# Mutations at the interface of a nanobody and a T9SS sorting domain

The target is a T9SS type A sorting domain-containing protein from an Aerophobetes bacterium, and the sequence used may be a single domain of it. The binder is a nanobody (VHH). All structures and effects described here come from computational prediction, not measurement, and real binding may differ.

Target sequence: MRADLKVGLPAVAPALESLIVYPNPFKAAAGHSYITFEALTKEVTIRIFTLSGELVRKVELPFQYSWNWDLKNEQGEDVARGIYLYLVTNEAGEMRRGKIAVL

Starting nanobody: EVQLVESGGGVVQPGGSLRLSCVASRILFRLSPMAWYRQTPGNQRDWLATIFDDGETYYADSVKGRFTVSRDNAKNTVYLQMNSLRPEDTALYYCRDLLDDYWGQGTLVTVSS

The predicted pose of the binder on its target:
Amino acid sequence: MRADLKVGLPAVAPALESLIVYPNPFKAAAGHSYITFEALTKEVTIRIFTLSGELVRKVELPFQYSWNWDLKNEQGEDVARGIYLYLVTNEAGEMRRGKIAVL
Amino acid sequence: EVQLVESGGGVVQPGGSLRLSCVASRILFRLSPMAWYRQTPGNQRDWLATIFDDGETYYADSVKGRFTVSRDNAKNTVYLQMNSLRPEDTALYYCRDLLDDYWGQGTLVTVSS
Repeated sequence: MRADLKVGLPAVAPALESLIVYPNPFKAAAGHSYITFEALTKEVTIRIFTLSGELVRKVELPFQYSWNWDLKNEQGEDVARGIYLYLVTNEAGEMRRGKIAVL
Repeated sequence: EVQLVESGGGVVQPGGSLRLSCVASRILFRLSPMAWYRQTPGNQRDWLATIFDDGETYYADSVKGRFTVSRDNAKNTVYLQMNSLRPEDTALYYCRDLLDDYWGQGTLVTVSS
């Protein structure tokens, strides 16, 4: 029995190379509610920025396969339409980055 | 500990060109998006350009077509090539490491008519 691994939680990905971020573009008018970061490893940090480098959202996820961004900034406010940048890093030294369009 | 040092500022005539450099000390530079900003006295810093680790770039409308950002990851250096300079481009120019939010000390560009 493996009680020390939080029985019932899904396994995390072994590496960030499988990271998928969707939907992209995000379209509230199409009924989208979240942008999902899926296939996370353990000990992930996700940072979301505007193109001008303003930090929009930062989360630290110690053991979680996926995370849903509700399109809110650190103050709980909805983000504006535009292009956003994400950086996903982990304690193993991996990084993935990309762009998200919010319509 | 990361330090960013900008250089290449100076005095140039309108219509001229200038190339700024920003050298990062160490570690994770080749992974971090880097950005250029400028500031005039009494105003907020204005974003100019961002360049990603893979060379993808984005520009503010005010400088698109005139300024080009590039990077040399082997030298931990990011550049800003500024062409067709105008007096309103006179400012203190800064580079910034977006991953860890480090700023340089700035280099002054003066475009005098």

The site consists mainly of strands that present the target's hydrophobic F49, I83, L85, L87 and M95 alongside its basic R47, R97 and K99, together with a loop running from T50 to G53. Numbering is sequential along each chain and follows no antibody scheme. Every mutation is in the nanobody and is made on the running best, initially the starting design.

## L31→E/F52→L

With L31→E in CDR1 and F52→L in CDR2, predicted binding is essentially unchanged. L31 rests against the target's M95, which the charged glutamate only grazes. At position 52, leucine keeps phenylalanine's contact with target L85 but not with R97. The mutations could be individually neutral or could offset each other, and the starting design remains the running best.

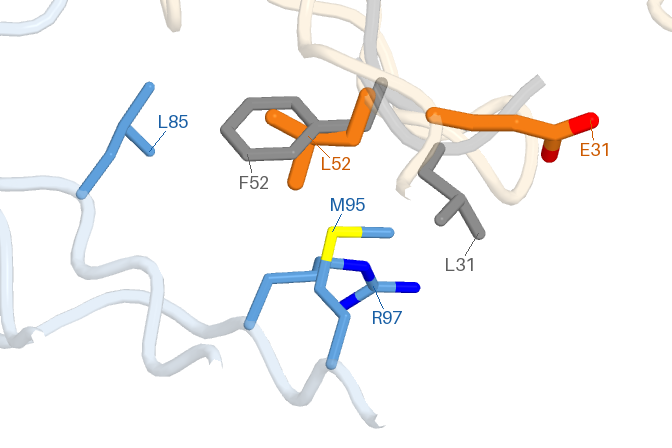
L31→E/F52→L near target L85, M95 and R97, with old side chains in gray, new ones in orange and target residues in blue. Each close-up shows one of several predicted models, with close polar atoms joined by dashes; the text counts only contacts that most of the models share.

## L99→W

The CDR3 mutation L99→W comes out behind in the prediction. Leucine lies against target R47 and L87, whereas the tryptophan mutant cannot be placed reliably on the target. The indole may be too bulky for this spot, and leucine is kept.

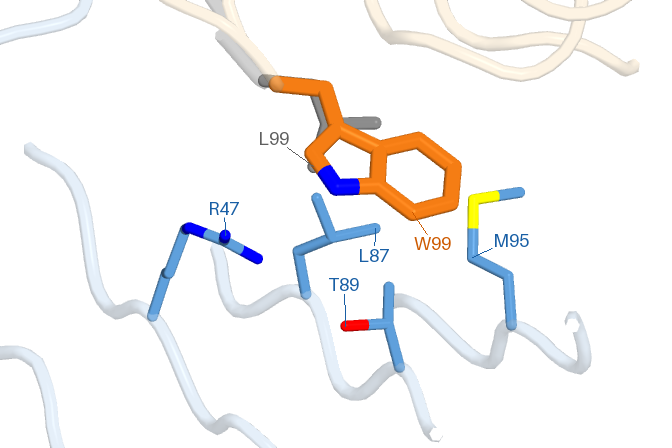
L99→W with target R47, L87, T89 and M95.

## T50→M/Y58→A

Together, T50→M and Y58→A in CDR2 are expected to reduce affinity. The nanobody's T50 hydrogen-bonds to the backbone of target L51, while Y58 lies against L51 and K99 and hydrogen-bonds to the latter. Methionine has no hydroxyl, and alanine lacks the ring. The mutant has no dependable binding mode, and either loss could be responsible. Neither mutation is retained.

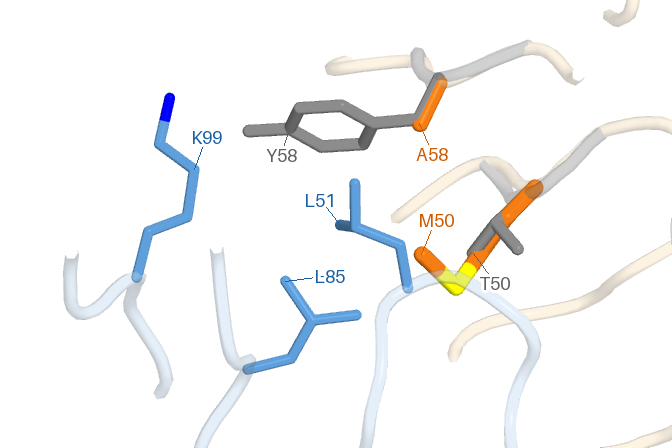
T50→M/Y58→A laid onto the earlier design's pose, beside target L51, L85 and K99.

## S32→G/D53→P

Combining S32→G in CDR1 with D53→P in CDR2 is predicted to weaken binding. S32 has no persistent target contact, but D53 sits against target R97 and forms a salt bridge with it. Proline removes that charge and constrains the backbone, while glycine loosens it. Any of these effects might explain why the mutant's placement is uncertain, and both mutations are dropped.

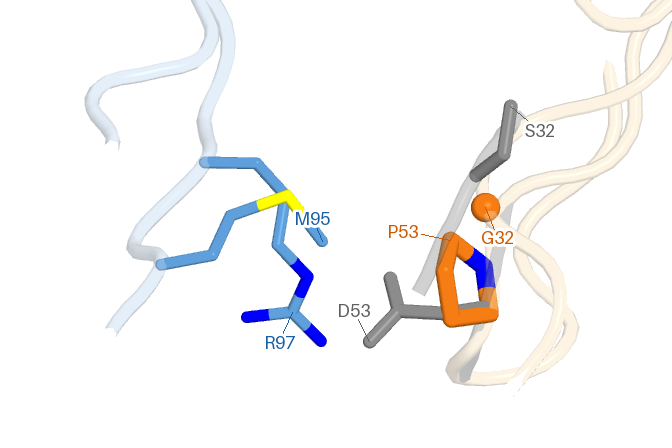
S32→G/D53→P superimposed on the earlier design's pose, near target M95 and R97.

## L98→K/L99→G

The CDR3 pair L98→K/L99→G is expected to hurt. In the running best, L98 touches target G53, and L99 meets R47 and L87. The mutations replace these nonpolar side chains with a positive charge and a bare backbone, and no convincing complex emerges. Lost hydrophobic contact is a plausible cause, and both leucines stay.

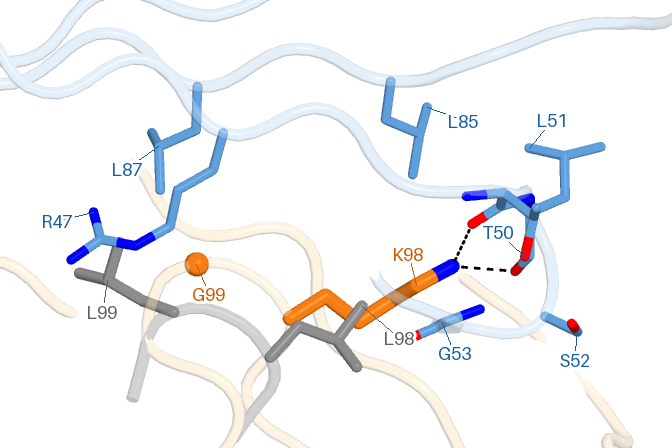
L98→K/L99→G with target R47, the T50–G53 loop, L85 and L87.

## F52→L

F52→L alone is predicted to strengthen binding. Leucine again holds the contact with target L85 and gives up the one with R97, so the contacts alone do not explain the gain. Its smaller side chain may simply fit better. Since the same mutation gives no net benefit alongside L31→E, that glutamate probably carries a cost near the target's nonpolar M95. This mutant becomes the running best.

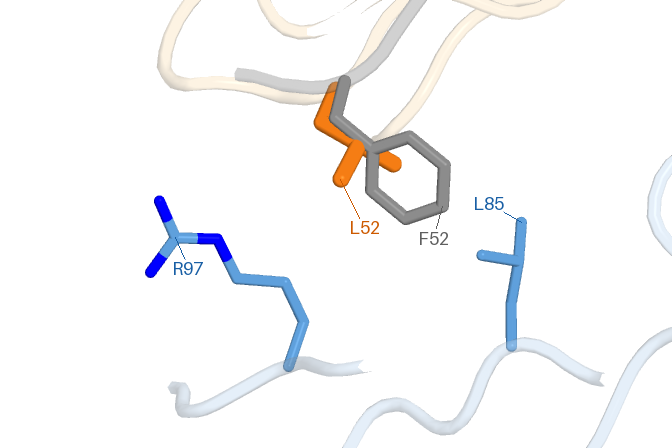
F52→L beside target L85 and R97.

## L52→Y/Y58→R

L52→Y/Y58→R falls far behind in the prediction. L52 contacts target L85 and Y58 contacts L51 and K99, but the mutant finds no reliable position. Tyrosine returns a ring to position 52, and arginine brings a positive charge close to the target's K99. Crowding and repulsion are both possible, and the running best stands.

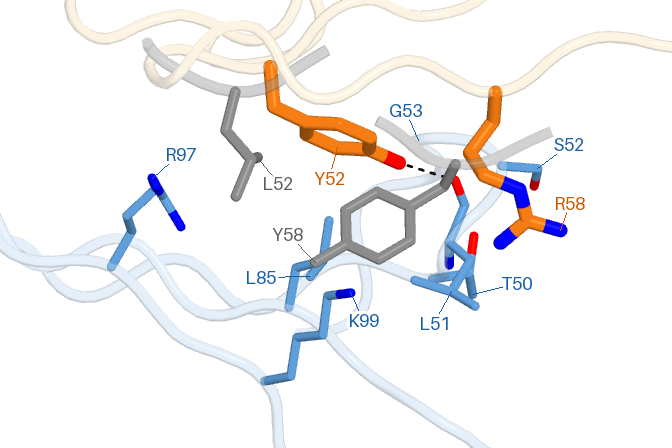
L52→Y/Y58→R with the target's T50–G53 loop, L85, R97 and K99.

## P33→I/Y58→W

With P33→I in CDR1 and Y58→W in CDR2, predicted binding is greatly improved. Proline touches target L87, whereas isoleucine reaches both L85 and L87. Tryptophan preserves tyrosine's contacts with L51 and K99 and also extends to L85. Elsewhere, the nanobody's R30 loses contact with target T89.

Both new side chains converge on L85, suggesting that fuller burial of this hydrophobic patch drives the gain, although their separate contributions are unknown. Both are carried forward.

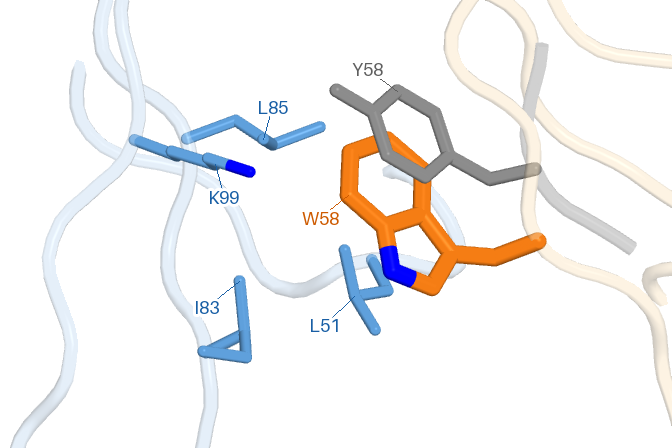
Y58→W among target L51, I83, L85 and K99.

## L52→I/R96→N

A large loss of affinity is expected from L52→I combined with R96→N in CDR3. In the running best, L52 contacts target L85 and R97, and R96 hydrogen-bonds to the backbone of target G53. Isoleucine branches closer to the backbone than leucine, and asparagine may be too short to reach G53. The predicted arrangement is too uncertain to tell which matters, and neither mutation is adopted.

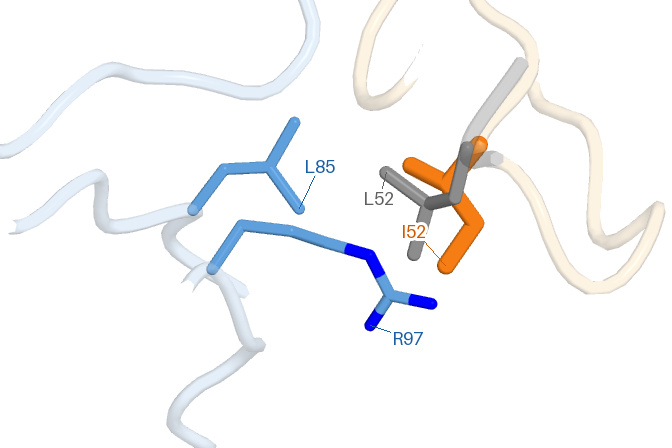
L52→I next to target L85 and R97.

## D53→I

D53→I is predicted to weaken binding sharply. Isoleucine still touches target R97 but cannot form aspartate's salt bridge. Because this is the only mutation, the result suggests that charge pairing matters here and that nonpolar contact is a poor substitute. D53 is retained.

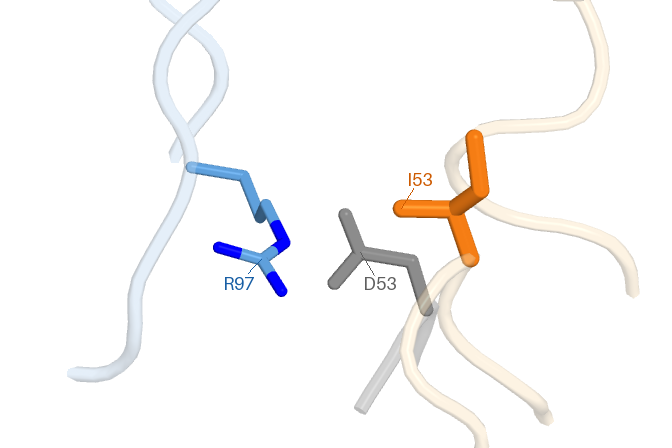
D53→I facing target R97.

## L98→R

L98→R is expected to hurt considerably. Like leucine in the running best, arginine lies against target F49 and G53. It also hydrogen-bonds to the G53 backbone, but the nanobody's R96 loses its own bond to that residue. The new bond thus appears to displace an existing one, while putting a charge beside a hydrophobic ring. The mutation is discarded.

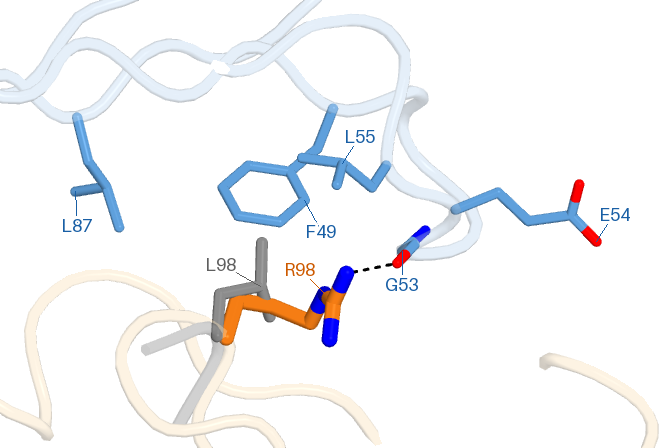
L98→R with target F49, G53, E54, L55 and L87.

## L52→F/L98→F

The double mutant L52→F/L98→F comes out far behind in the prediction. F52 keeps the contact with target L85 but loses R97, and F98 keeps G53 while exchanging F49 for L85. The nanobody's framework W47 also loses its hydrogen bond to the backbone of target L51, and its E56 no longer lies against target K99. Having both rings against L85 may shift the interface. The running best is unchanged.

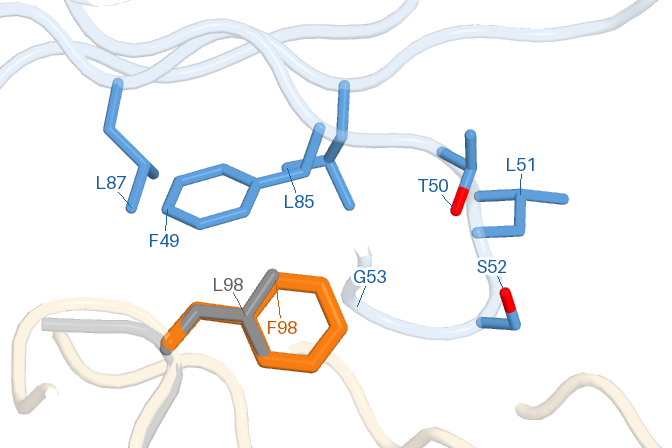
L98→F in the double mutant, with target F49, the T50–G53 loop, L85 and L87.

## L98→F

On its own, L98→F is expected to enhance affinity. Phenylalanine keeps leucine's contacts with target F49 and G53, probably covering them with a broader nonpolar face. The nanobody's S32 gains contact with target L87, and its W58 with I83. The preceding mutant differs only at position 52, so its deficit points to F52, alone or in combination with F98. L98→F joins the running best.

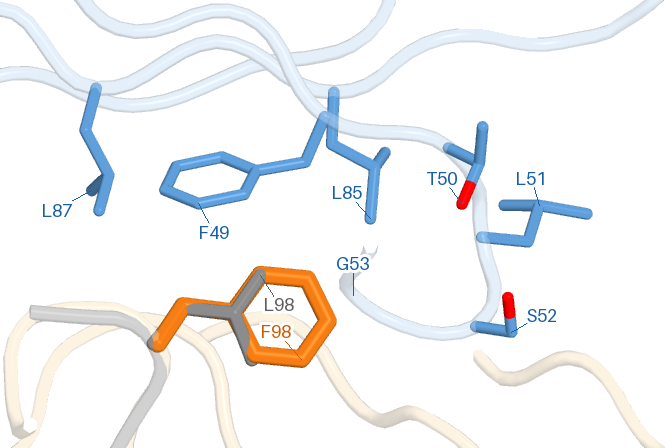
L98→F alone, with target F49, the T50–G53 loop, L85 and L87.

## S32→E

S32→E leaves predicted binding about the same. Glutamate maintains serine's contacts with target L87 and M95 and also reaches R97. The nanobody's D54 gains a salt bridge to R97 and its R96 settles against target G53, but D53 loses its close packing with R97. Interactions around this arginine seem to be redistributed with little net benefit, and serine stays.

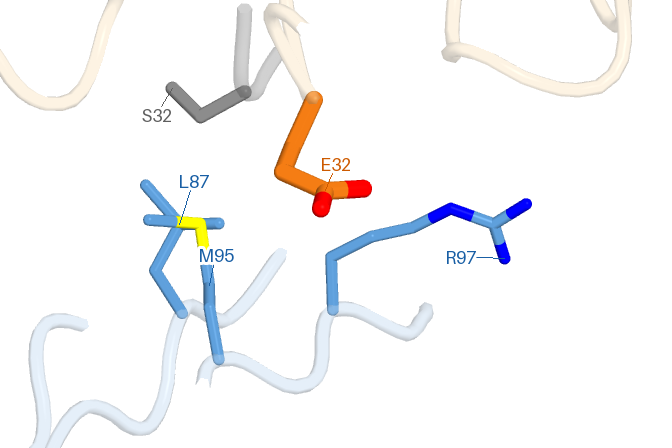
S32→E near target L87, M95 and R97.

## F98→V

Predicted binding is greatly reduced by F98→V. The short valine makes only marginal contact with target F49 and G53, which phenylalanine covers. The nanobody's L99 now meets F49, but S32 loses target L87 and M95, and W47 loses its hydrogen bond to the L51 backbone. Position 98 appears to need enough nonpolar bulk to seat the surrounding interface, so F98 is kept.

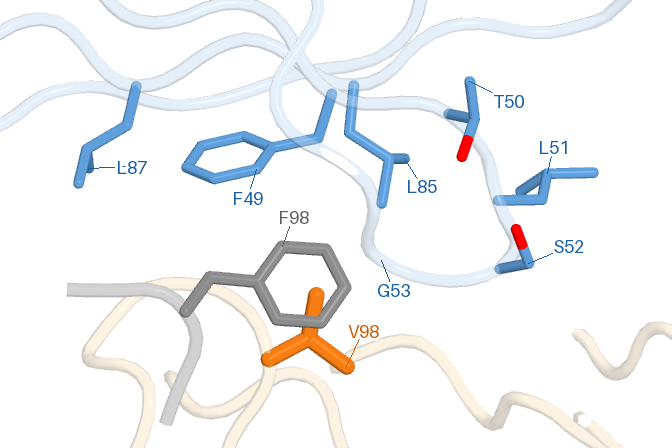
F98→V with target F49, the T50–G53 loop, L85 and L87.

## R30→L

The CDR1 mutation R30→L is expected neither to help nor to hurt appreciably. Arginine's hydrogen bond to the backbone of target G93 gives way to a leucine contact with M95. The nanobody's S32 shifts from target L87 and M95 to R97, D54 gains a salt bridge with R97, and W47 loses its bond to the L51 backbone. These changes apparently balance, and R30 remains.

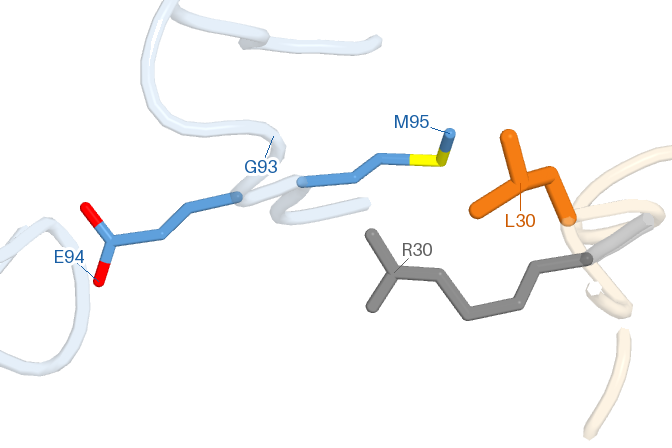
R30→L beside target G93, E94 and M95.

## Final design

The best design overall carries P33→I/F52→L/Y58→W/L98→F. It comes out far ahead of the starting nanobody in the prediction, and its interface is modelled with confidence.

Final nanobody: EVQLVESGGGVVQPGGSLRLSCVASRILFRLSIMAWYRQTPGNQRDWLATILDDGETWYADSVKGRFTVSRDNAKNTVYLQMNSLRPEDTALYYCRDFLDDYWGQGTLVTVSS

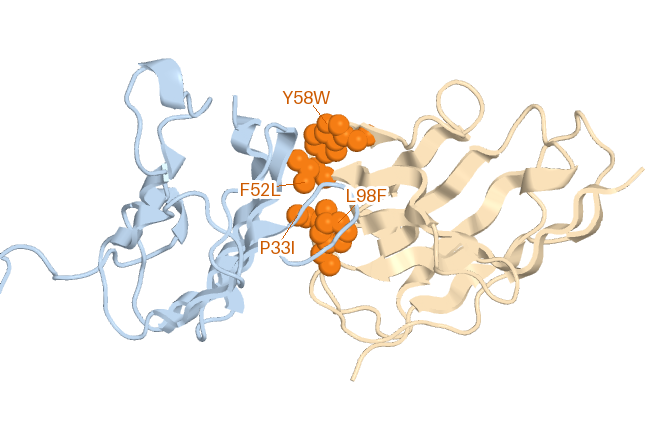
The whole final complex, with the target in pale blue, the nanobody in pale orange and side chains that differ from the start as orange spheres.

## What the target wants from a binder

The predictions favor well-fitted hydrophobic coverage of the strands. Binder I33 lies over target L85 and L87, and W58 spans L51, I83, L85 and K99, a pair evaluated only together. Against target F49 and G53, position 98 does best with phenylalanine, less well with leucine, and much worse with valine or arginine. More bulk is not always favored. Leucine is preferred to tryptophan at position 99 and to phenylalanine at position 52, although in the final model L52's contact is with target G98.

Polar contacts complete the predicted interface. An acidic residue is favored at binder position 53, opposite target R97, and E56 pairs similarly with K99. Binder Y37, W47, T50 and R96 hydrogen-bond to the backbone of the target's L51–G53 stretch. These bonds seem worth preserving, though none is tested in isolation.

Positions 30 and 32 tolerate leucine and glutamate, respectively, without predicted gain. The changes to avoid are removing the charge at 53, shrinking or charging 98, placing large rings at 52 or 99 and, probably, putting an acid at 31.